Client: The target is a copper chaperone from Burkholderiales.

Target sequence: MTIGSEIHVKVRDLTGPQCVERLTQAIQKLDPSALVQFDLQQGFVDVVTTQPEKAVFMAIEEQGFHWRM

Starting minibinder sequence: SERALLRWQLALAQRQAVKYFRRLGMRDALAVVDLMMRDGAPGAERRIRETAAALSPDHRRVFRFHVRRLRRDLEYLQ

Consultant: All the structures and outcomes we discuss are computed predictions, not experimental measurements.

Client: What does the binder substitution F65L do?

Consultant: It is predicted to impair binding. F65, on binder helix 4, rests against the target's E6, L35, Q37, D46 and V48, all strand residues. With leucine, the binder cannot be placed reliably. A smaller, branched side chain probably covers that surface less well than a flat ring. The starting design remains the baseline.

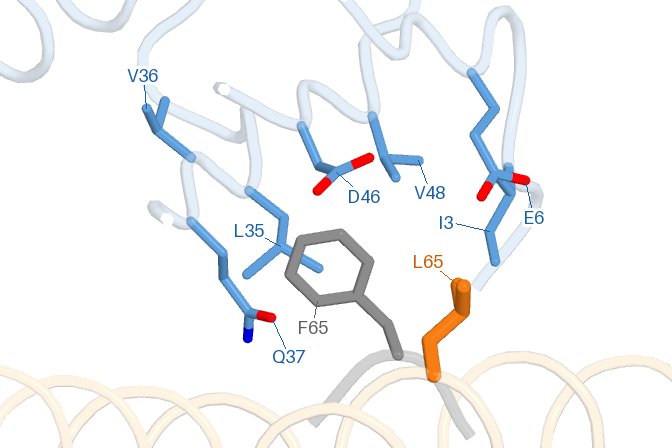
F65L beside target L35, Q37, D46 and V48, with the old side chain gray, the new one orange and target residues blue. Only one of the repeated predictions is pictured each time, with dashes for its possible hydrogen bonds; the text goes by what most predictions agree on, which may be fewer bonds.

Client: How about Y20W, on helix 1?

Consultant: This mutant is predicted to bind far more tightly and becomes the baseline. Tyrosine touches target L35, while tryptophan keeps that contact and also reaches S33 in the adjoining loop. Elsewhere, binder R61 gains hydrogen bonds to the backbone of target I3 and G4. The larger ring may cover more surface and help settle the binder against the target's N-terminal segment.

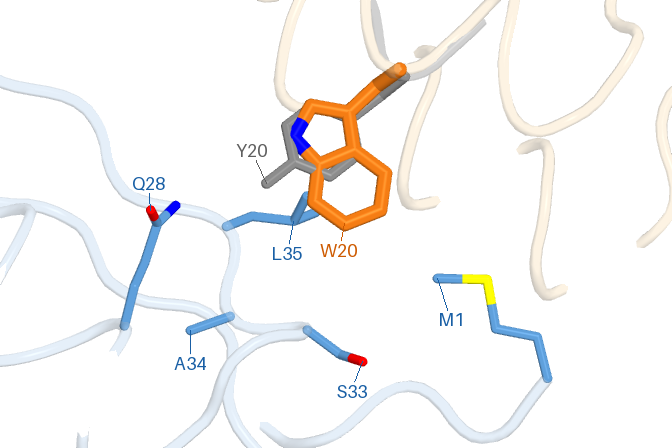
Y20W with target M1, Q28, S33 and L35.

Client: What happens with Y76K, on helix 4?

Consultant: It underperforms badly in silico. Y76 lies against target D39 and Q41 and hydrogen-bonds to D39, whereas the lysine mutant has no dependable pose. Lysine might seem a natural partner for aspartate, but its charge apparently cannot replace a ring that supplies both packing and a well-positioned hydroxyl.

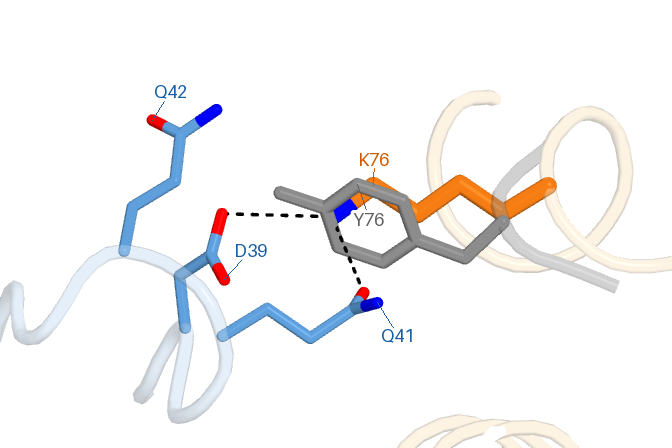
Y76K near target D39, Q41 and Q42.

Client: And reversing a charge on the same helix, with R61D?

Consultant: That makes a much poorer predicted binder. Arginine leans on target I3 and hydrogen-bonds to the backbone of I3 and G4, while aspartate only grazes I3. A new contact between binder L5 and target P17 does not compensate. Aspartate offers little nonpolar surface to an isoleucine, and its charge may sit badly near target E6.

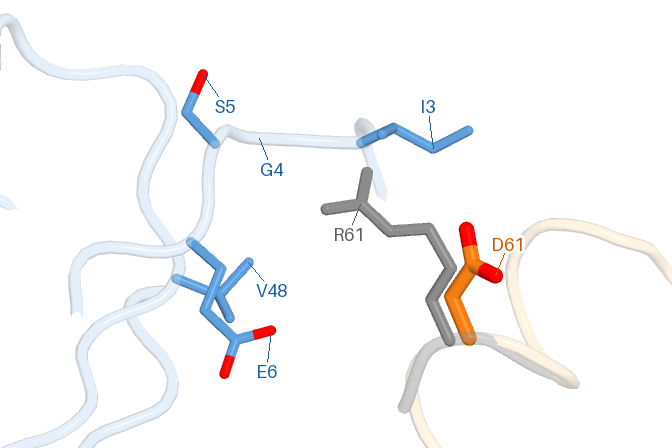
R61D alongside target I3, G4 and E6.

Client: How does W20F compare with the baseline?

Consultant: It is predicted to bind much more weakly, so tryptophan stays. Phenylalanine still touches target S33 and L35, and binder H66 picks up L35. However, binder R61 loses its hydrogen bonds to the target backbone, and F65 loses target D46. The local contacts don't explain the drop, but ring size may affect how helix 4 is seated.

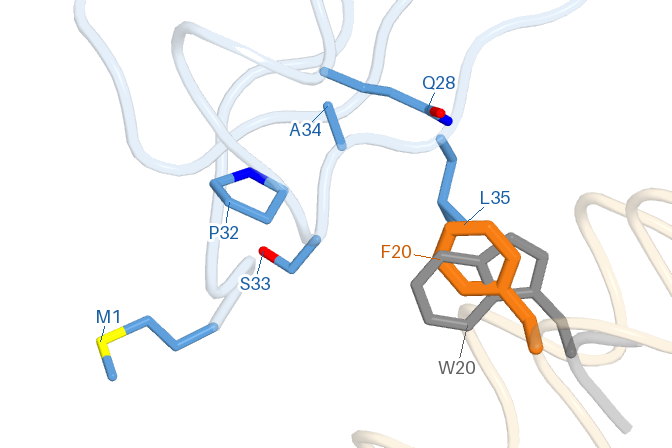
W20F with target M1, S33, A34 and L35.

Client: What about adding a hydroxyl, with F65Y?

Consultant: The substitution is predicted to be very damaging. In this baseline, F65 spans target E6, L35, V36, Q37, D46 and V48, and with tyrosine no convincing complex emerges. The hydroxyl may lack room, or it may be buried without a hydrogen-bond partner.

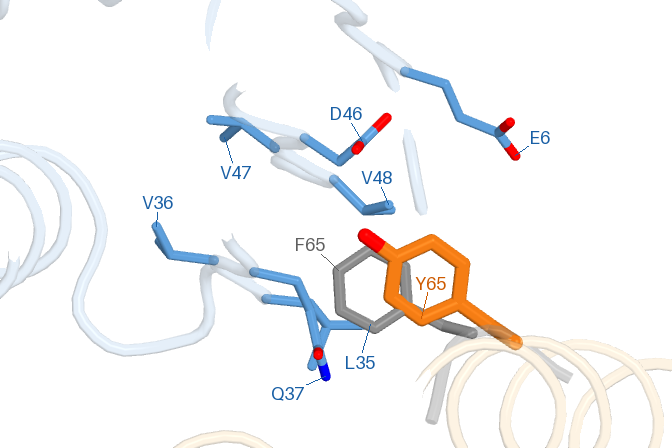
F65Y among target E6, L35, Q37, D46 and V48.

Client: Suppose F65H and R72N come together on helix 4.

Consultant: The pair is predicted to impair binding severely. In the baseline, F65 covers the target's strands, while R72 forms a salt bridge with target D39 and a hydrogen bond to the backbone of F38. The mutant's placement is uncertain. Histidine is more polar than phenylalanine, and asparagine lacks arginine's reach and charge, but their effects cannot be separated here.

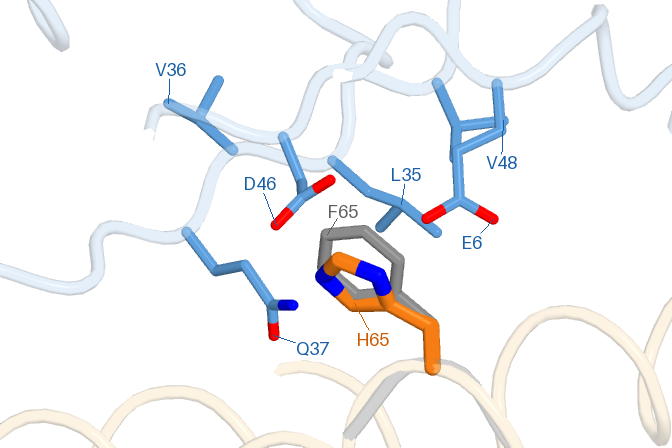
F65H, overlaid on the earlier design's pose, with target L35, Q37, D46 and V48.

Client: Over on helix 1, what does L5F do?

Consultant: This mutant is a far poorer predicted binder. L5 meets L40 in a target loop, a simple nonpolar pairing. Phenylalanine leaves the binder without a reliable pose, possibly because the rigid ring is too bulky for that spot.

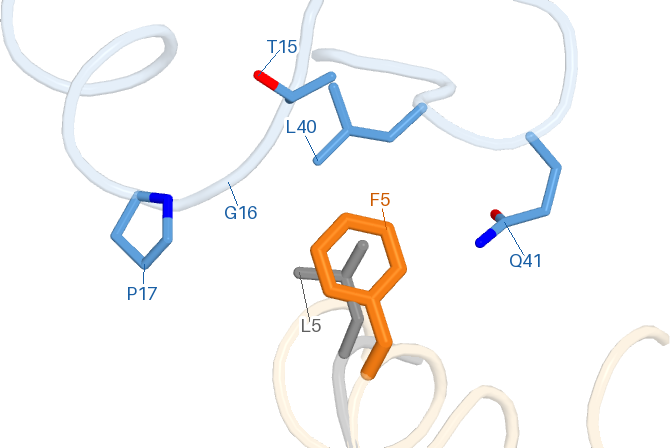
L5F near target P17, L40 and Q41.

Client: And next door, L6N?

Consultant: It underperforms in silico. Leucine only brushes target Q41, whereas asparagine hydrogen-bonds to it, so the contacts don't account for the result. In general, an exposed hydrogen bond competes with water, and asparagine favors helices less than leucine does. Either could matter here.

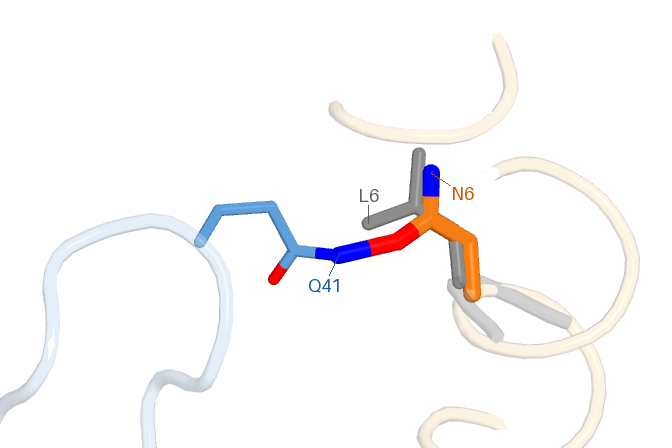
L6N beside target Q41.

Client: How does V62G fare?

Consultant: It is predicted to bind more weakly. V62, on helix 4, sits against target L35, while glycine has only a glancing contact with target I3. Binder W20 also trades target S33 for I3. Removing the side chain probably leaves a gap, and glycine may loosen the helix.

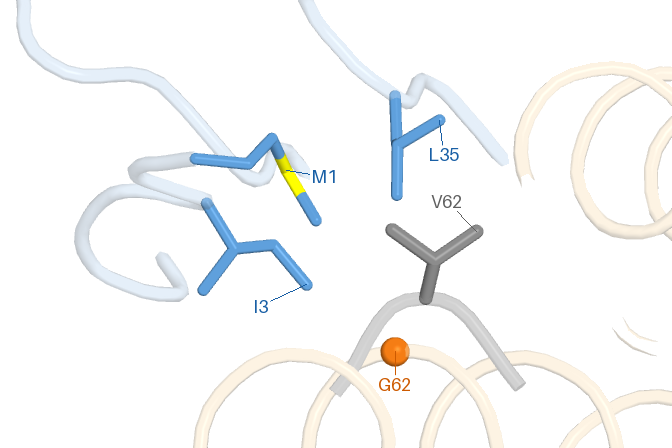
V62G with target M1, I3 and L35.

Client: What is the prediction for F65E?

Consultant: Glutamate is predicted to be highly damaging. The ring that covers the target's strands is gone, and no trustworthy arrangement takes its place. A carboxylate there would face the target's nonpolar L35 and V48 and acidic E6 and D46, so both burial of charge and repulsion are plausible costs.

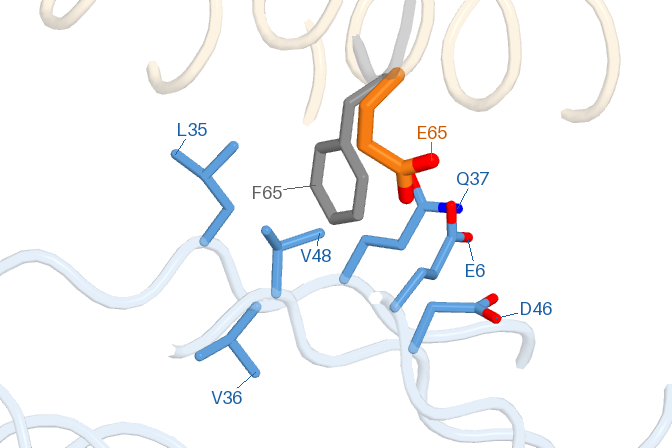
F65E, superimposed on the earlier design's pose, with target E6, L35, D46 and V48.

Client: What about Q9F, on helix 1?

Consultant: It underperforms by a wide margin in silico. Q9 lies against target L40 and hydrogen-bonds to its backbone. Phenylalanine's side chain cannot make that bond, and the mutant's pose is unresolved. This loop seems to favor a polar group that can reach its main chain.

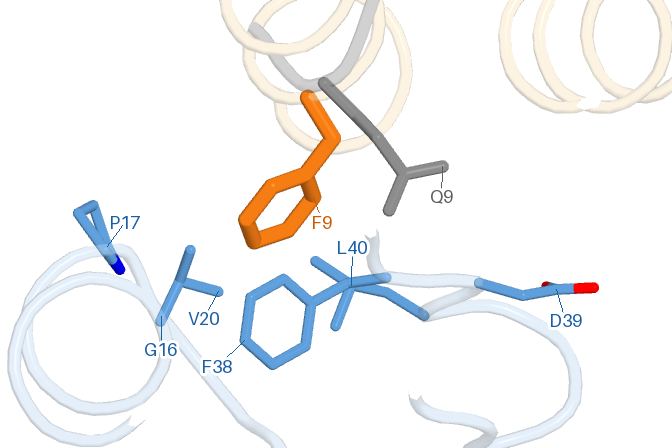
Q9F near target V20, F38, D39 and L40.

Client: And L12F, a turn further along?

Consultant: That is predicted to improve binding greatly, and it joins W20 in the baseline. Leucine hardly reaches V20 on the target's helix, while phenylalanine contacts both V20 and the strand residue F38. Binder L5 gains target P17, and target Q37 gains a contact with binder Q16 and a hydrogen bond to the backbone of binder A13. Binder R72 gives up its hydrogen bond to F38 and its packing against D39. The ring probably fills a nonpolar space between the target's helix and sheet.

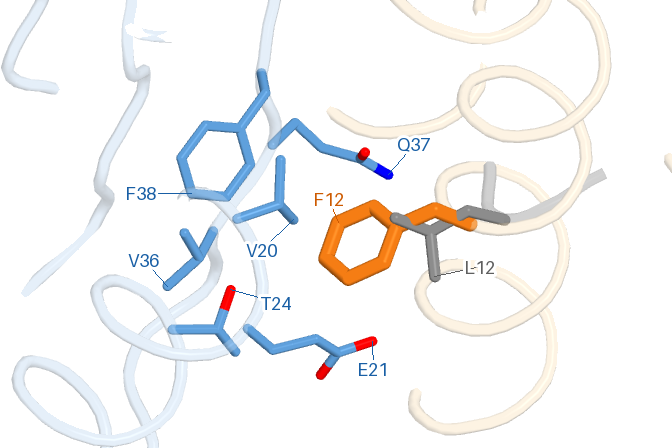
L12F with target V20, T24, Q37 and F38.

Client: Does W8F change anything?

Consultant: It is predicted to be tolerated, with no clear gain, so the baseline keeps W8. Either ring at this helix 1 position touches target P17 and V20. Among the shifts elsewhere, binder R68 loses its salt bridge to target E6, while R69 gains bridges to E6 and D46. The smaller ring appears sufficient for this patch.

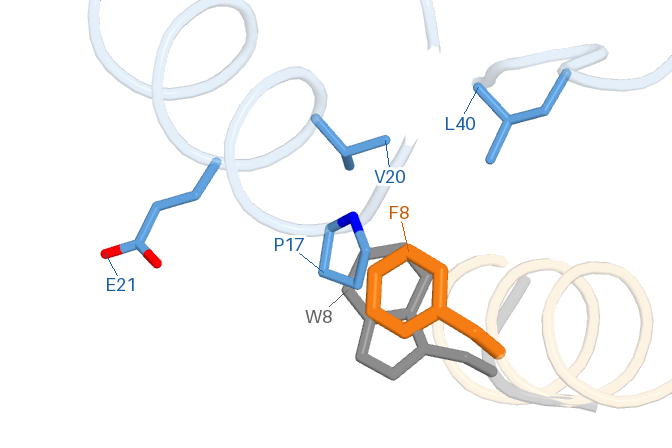
W8F beside target P17, V20, E21 and L40.

Client: What if R68Q removes a charge from helix 4?

Consultant: Predicted binding is essentially unchanged, and the baseline stands. Arginine forms a salt bridge with target E6, while glutamine has no lasting target contact. Binder R69 takes over the bridge and K19 hydrogen-bonds to target Q28, although some other contacts lapse. A neighboring arginine may make R68 dispensable.

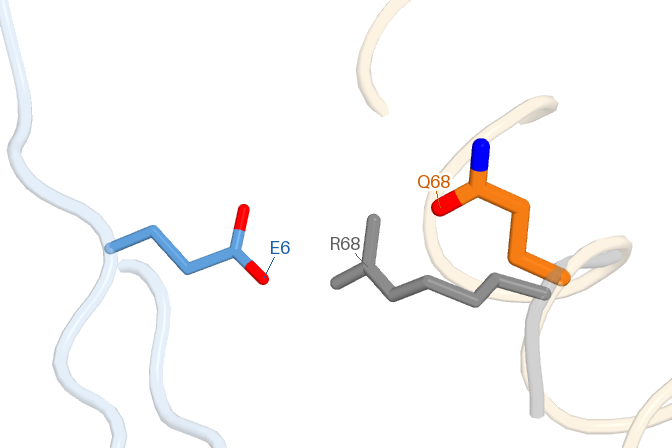
R68Q next to target E6.

Client: How does F65M turn out?

Consultant: The mutant is predicted to bind far more weakly. Methionine keeps target L35 and V48 but loses E6, V36, Q37 and D46. Binder A13 and Q16 also let go of Q37, and a new salt bridge from binder R61 to E6 does not make up the difference. Together with leucine, this suggests that being nonpolar is not enough and that the ring's shape matters.

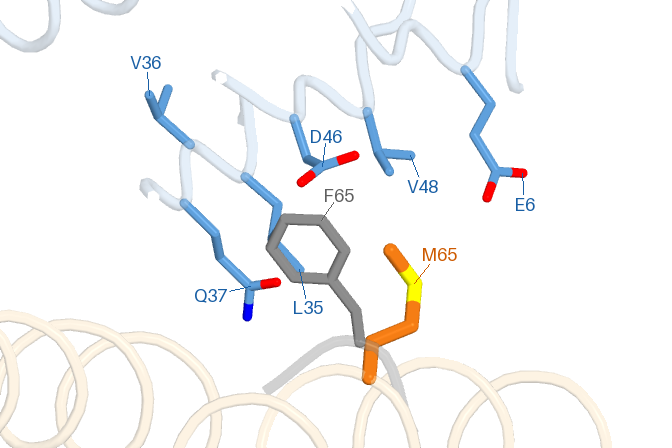
F65M among target E6, L35, Q37, D46 and V48.

Client: What about Q9S with Q16E, both on helix 1?

Consultant: Together they make a much poorer predicted binder. Serine loses the hydrogen bond to the backbone of target L40 and scarcely reaches that residue. Glutamate at 16 leaves target Q37 and just skims Q28, and binder R69 loses its salt bridge to target D39. Serine may be too short, though neither substitution can be blamed alone.

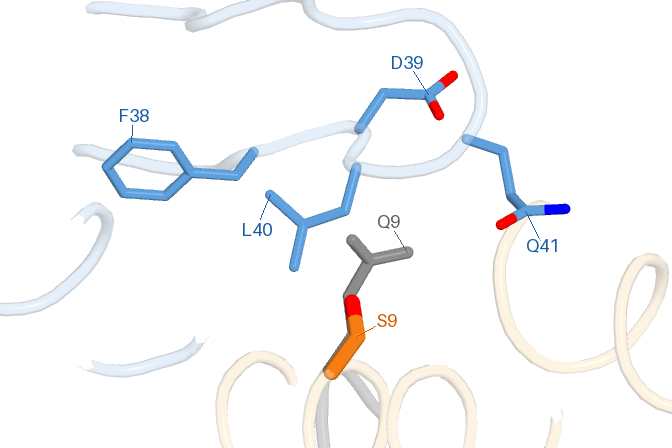
Q9S with target F38, D39, L40 and Q41.

Client: And a proline in helix 4, R61P?

Consultant: It performs on a par with the baseline in silico and is not carried forward. Proline stays against target I3 but loses the hydrogen bonds to the I3 and G4 backbone. Binder R69 shifts toward target E6 and D46, and K19 bonds to target Q28. Those backbone bonds thus look dispensable here. The R61D result may owe more to charge or lost I3 packing, although its baseline differs.

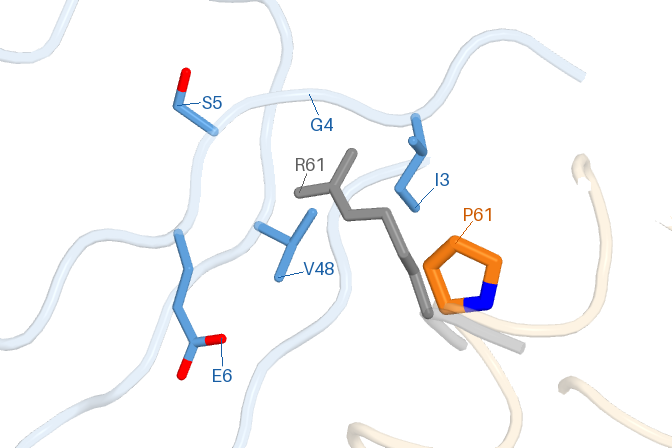
R61P alongside target I3, G4 and E6.

Client: What do F12Y and R69H do together?

Consultant: This mutant outperforms the baseline in silico, and both substitutions are kept. Tyrosine retains target V20 and F38 and adds a hydrogen bond to T24 on the target's helix. Histidine stays on target Q37 and exchanges arginine's links to F38 and D39 for packing and a hydrogen bond with D46. Binder R72 regains its bond to the F38 backbone and its packing against D39. Either substitution could be responsible, since neither appears alone.

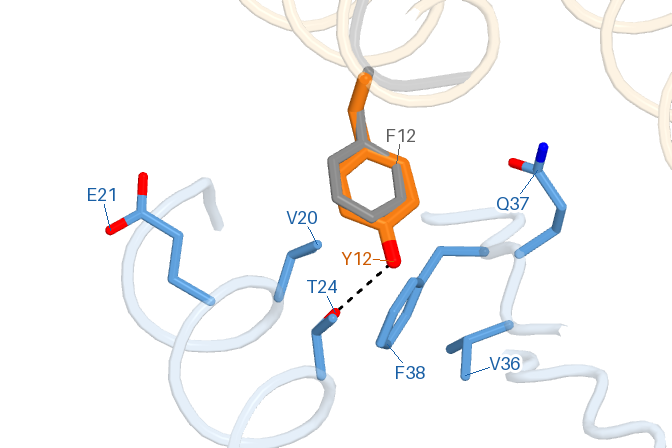
F12Y with target V20, T24 and F38.

Client: Which design is best overall?

Consultant: The one carrying Y20W, L12Y and R69H relative to the start. It is a far better predicted binder than the starting design, and its interface is modelled with confidence.

Final sequence: SERALLRWQLAYAQRQAVKWFRRLGMRDALAVVDLMMRDGAPGAERRIRETAAALSPDHRRVFRFHVRHLRRDLEYLQ

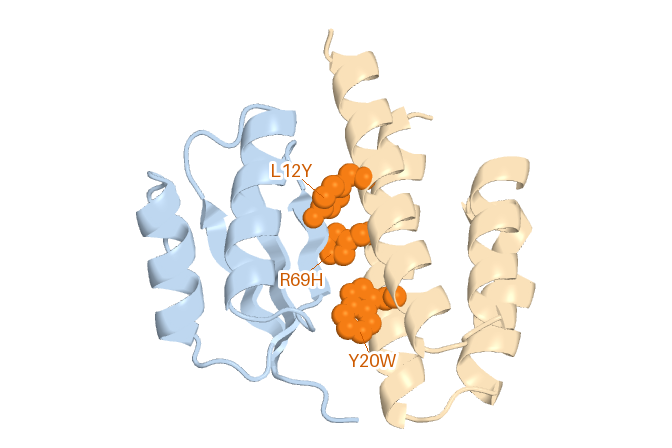
The final complex, with the target pale blue, the binder pale orange and side chains that differ from the start as orange spheres.

Client: So what does this target want from a binder?

Consultant: The predictions favor aromatic rings matched to their sites. Binder position 65 prefers phenylalanine over the target strands around L35, Q37 and V48. Position 20 does best with tryptophan against target S33 and L35. Position 12 favors a ring between target V20 and F38, and the best design pairs tyrosine there with H69.

Around the target's stretch from F38 to Q41, the predictions favor keeping binder Q9 for its backbone hydrogen bond, Y76 for its ring and hydroxyl, and leucines at 5 and 6. R72 pairs with target D39, though its own contribution is not isolated. Valine at binder position 62 supplies packing against target L35.

There is some freedom in the binder, since phenylalanine at 8, proline at 61 and glutamine at 68 are each predicted to be tolerated. The predictions argue against leucine, methionine, tyrosine or glutamate at 65, phenylalanine at 5, 9 or 20, asparagine at 6, aspartate at 61, glycine at 62 and lysine at 76.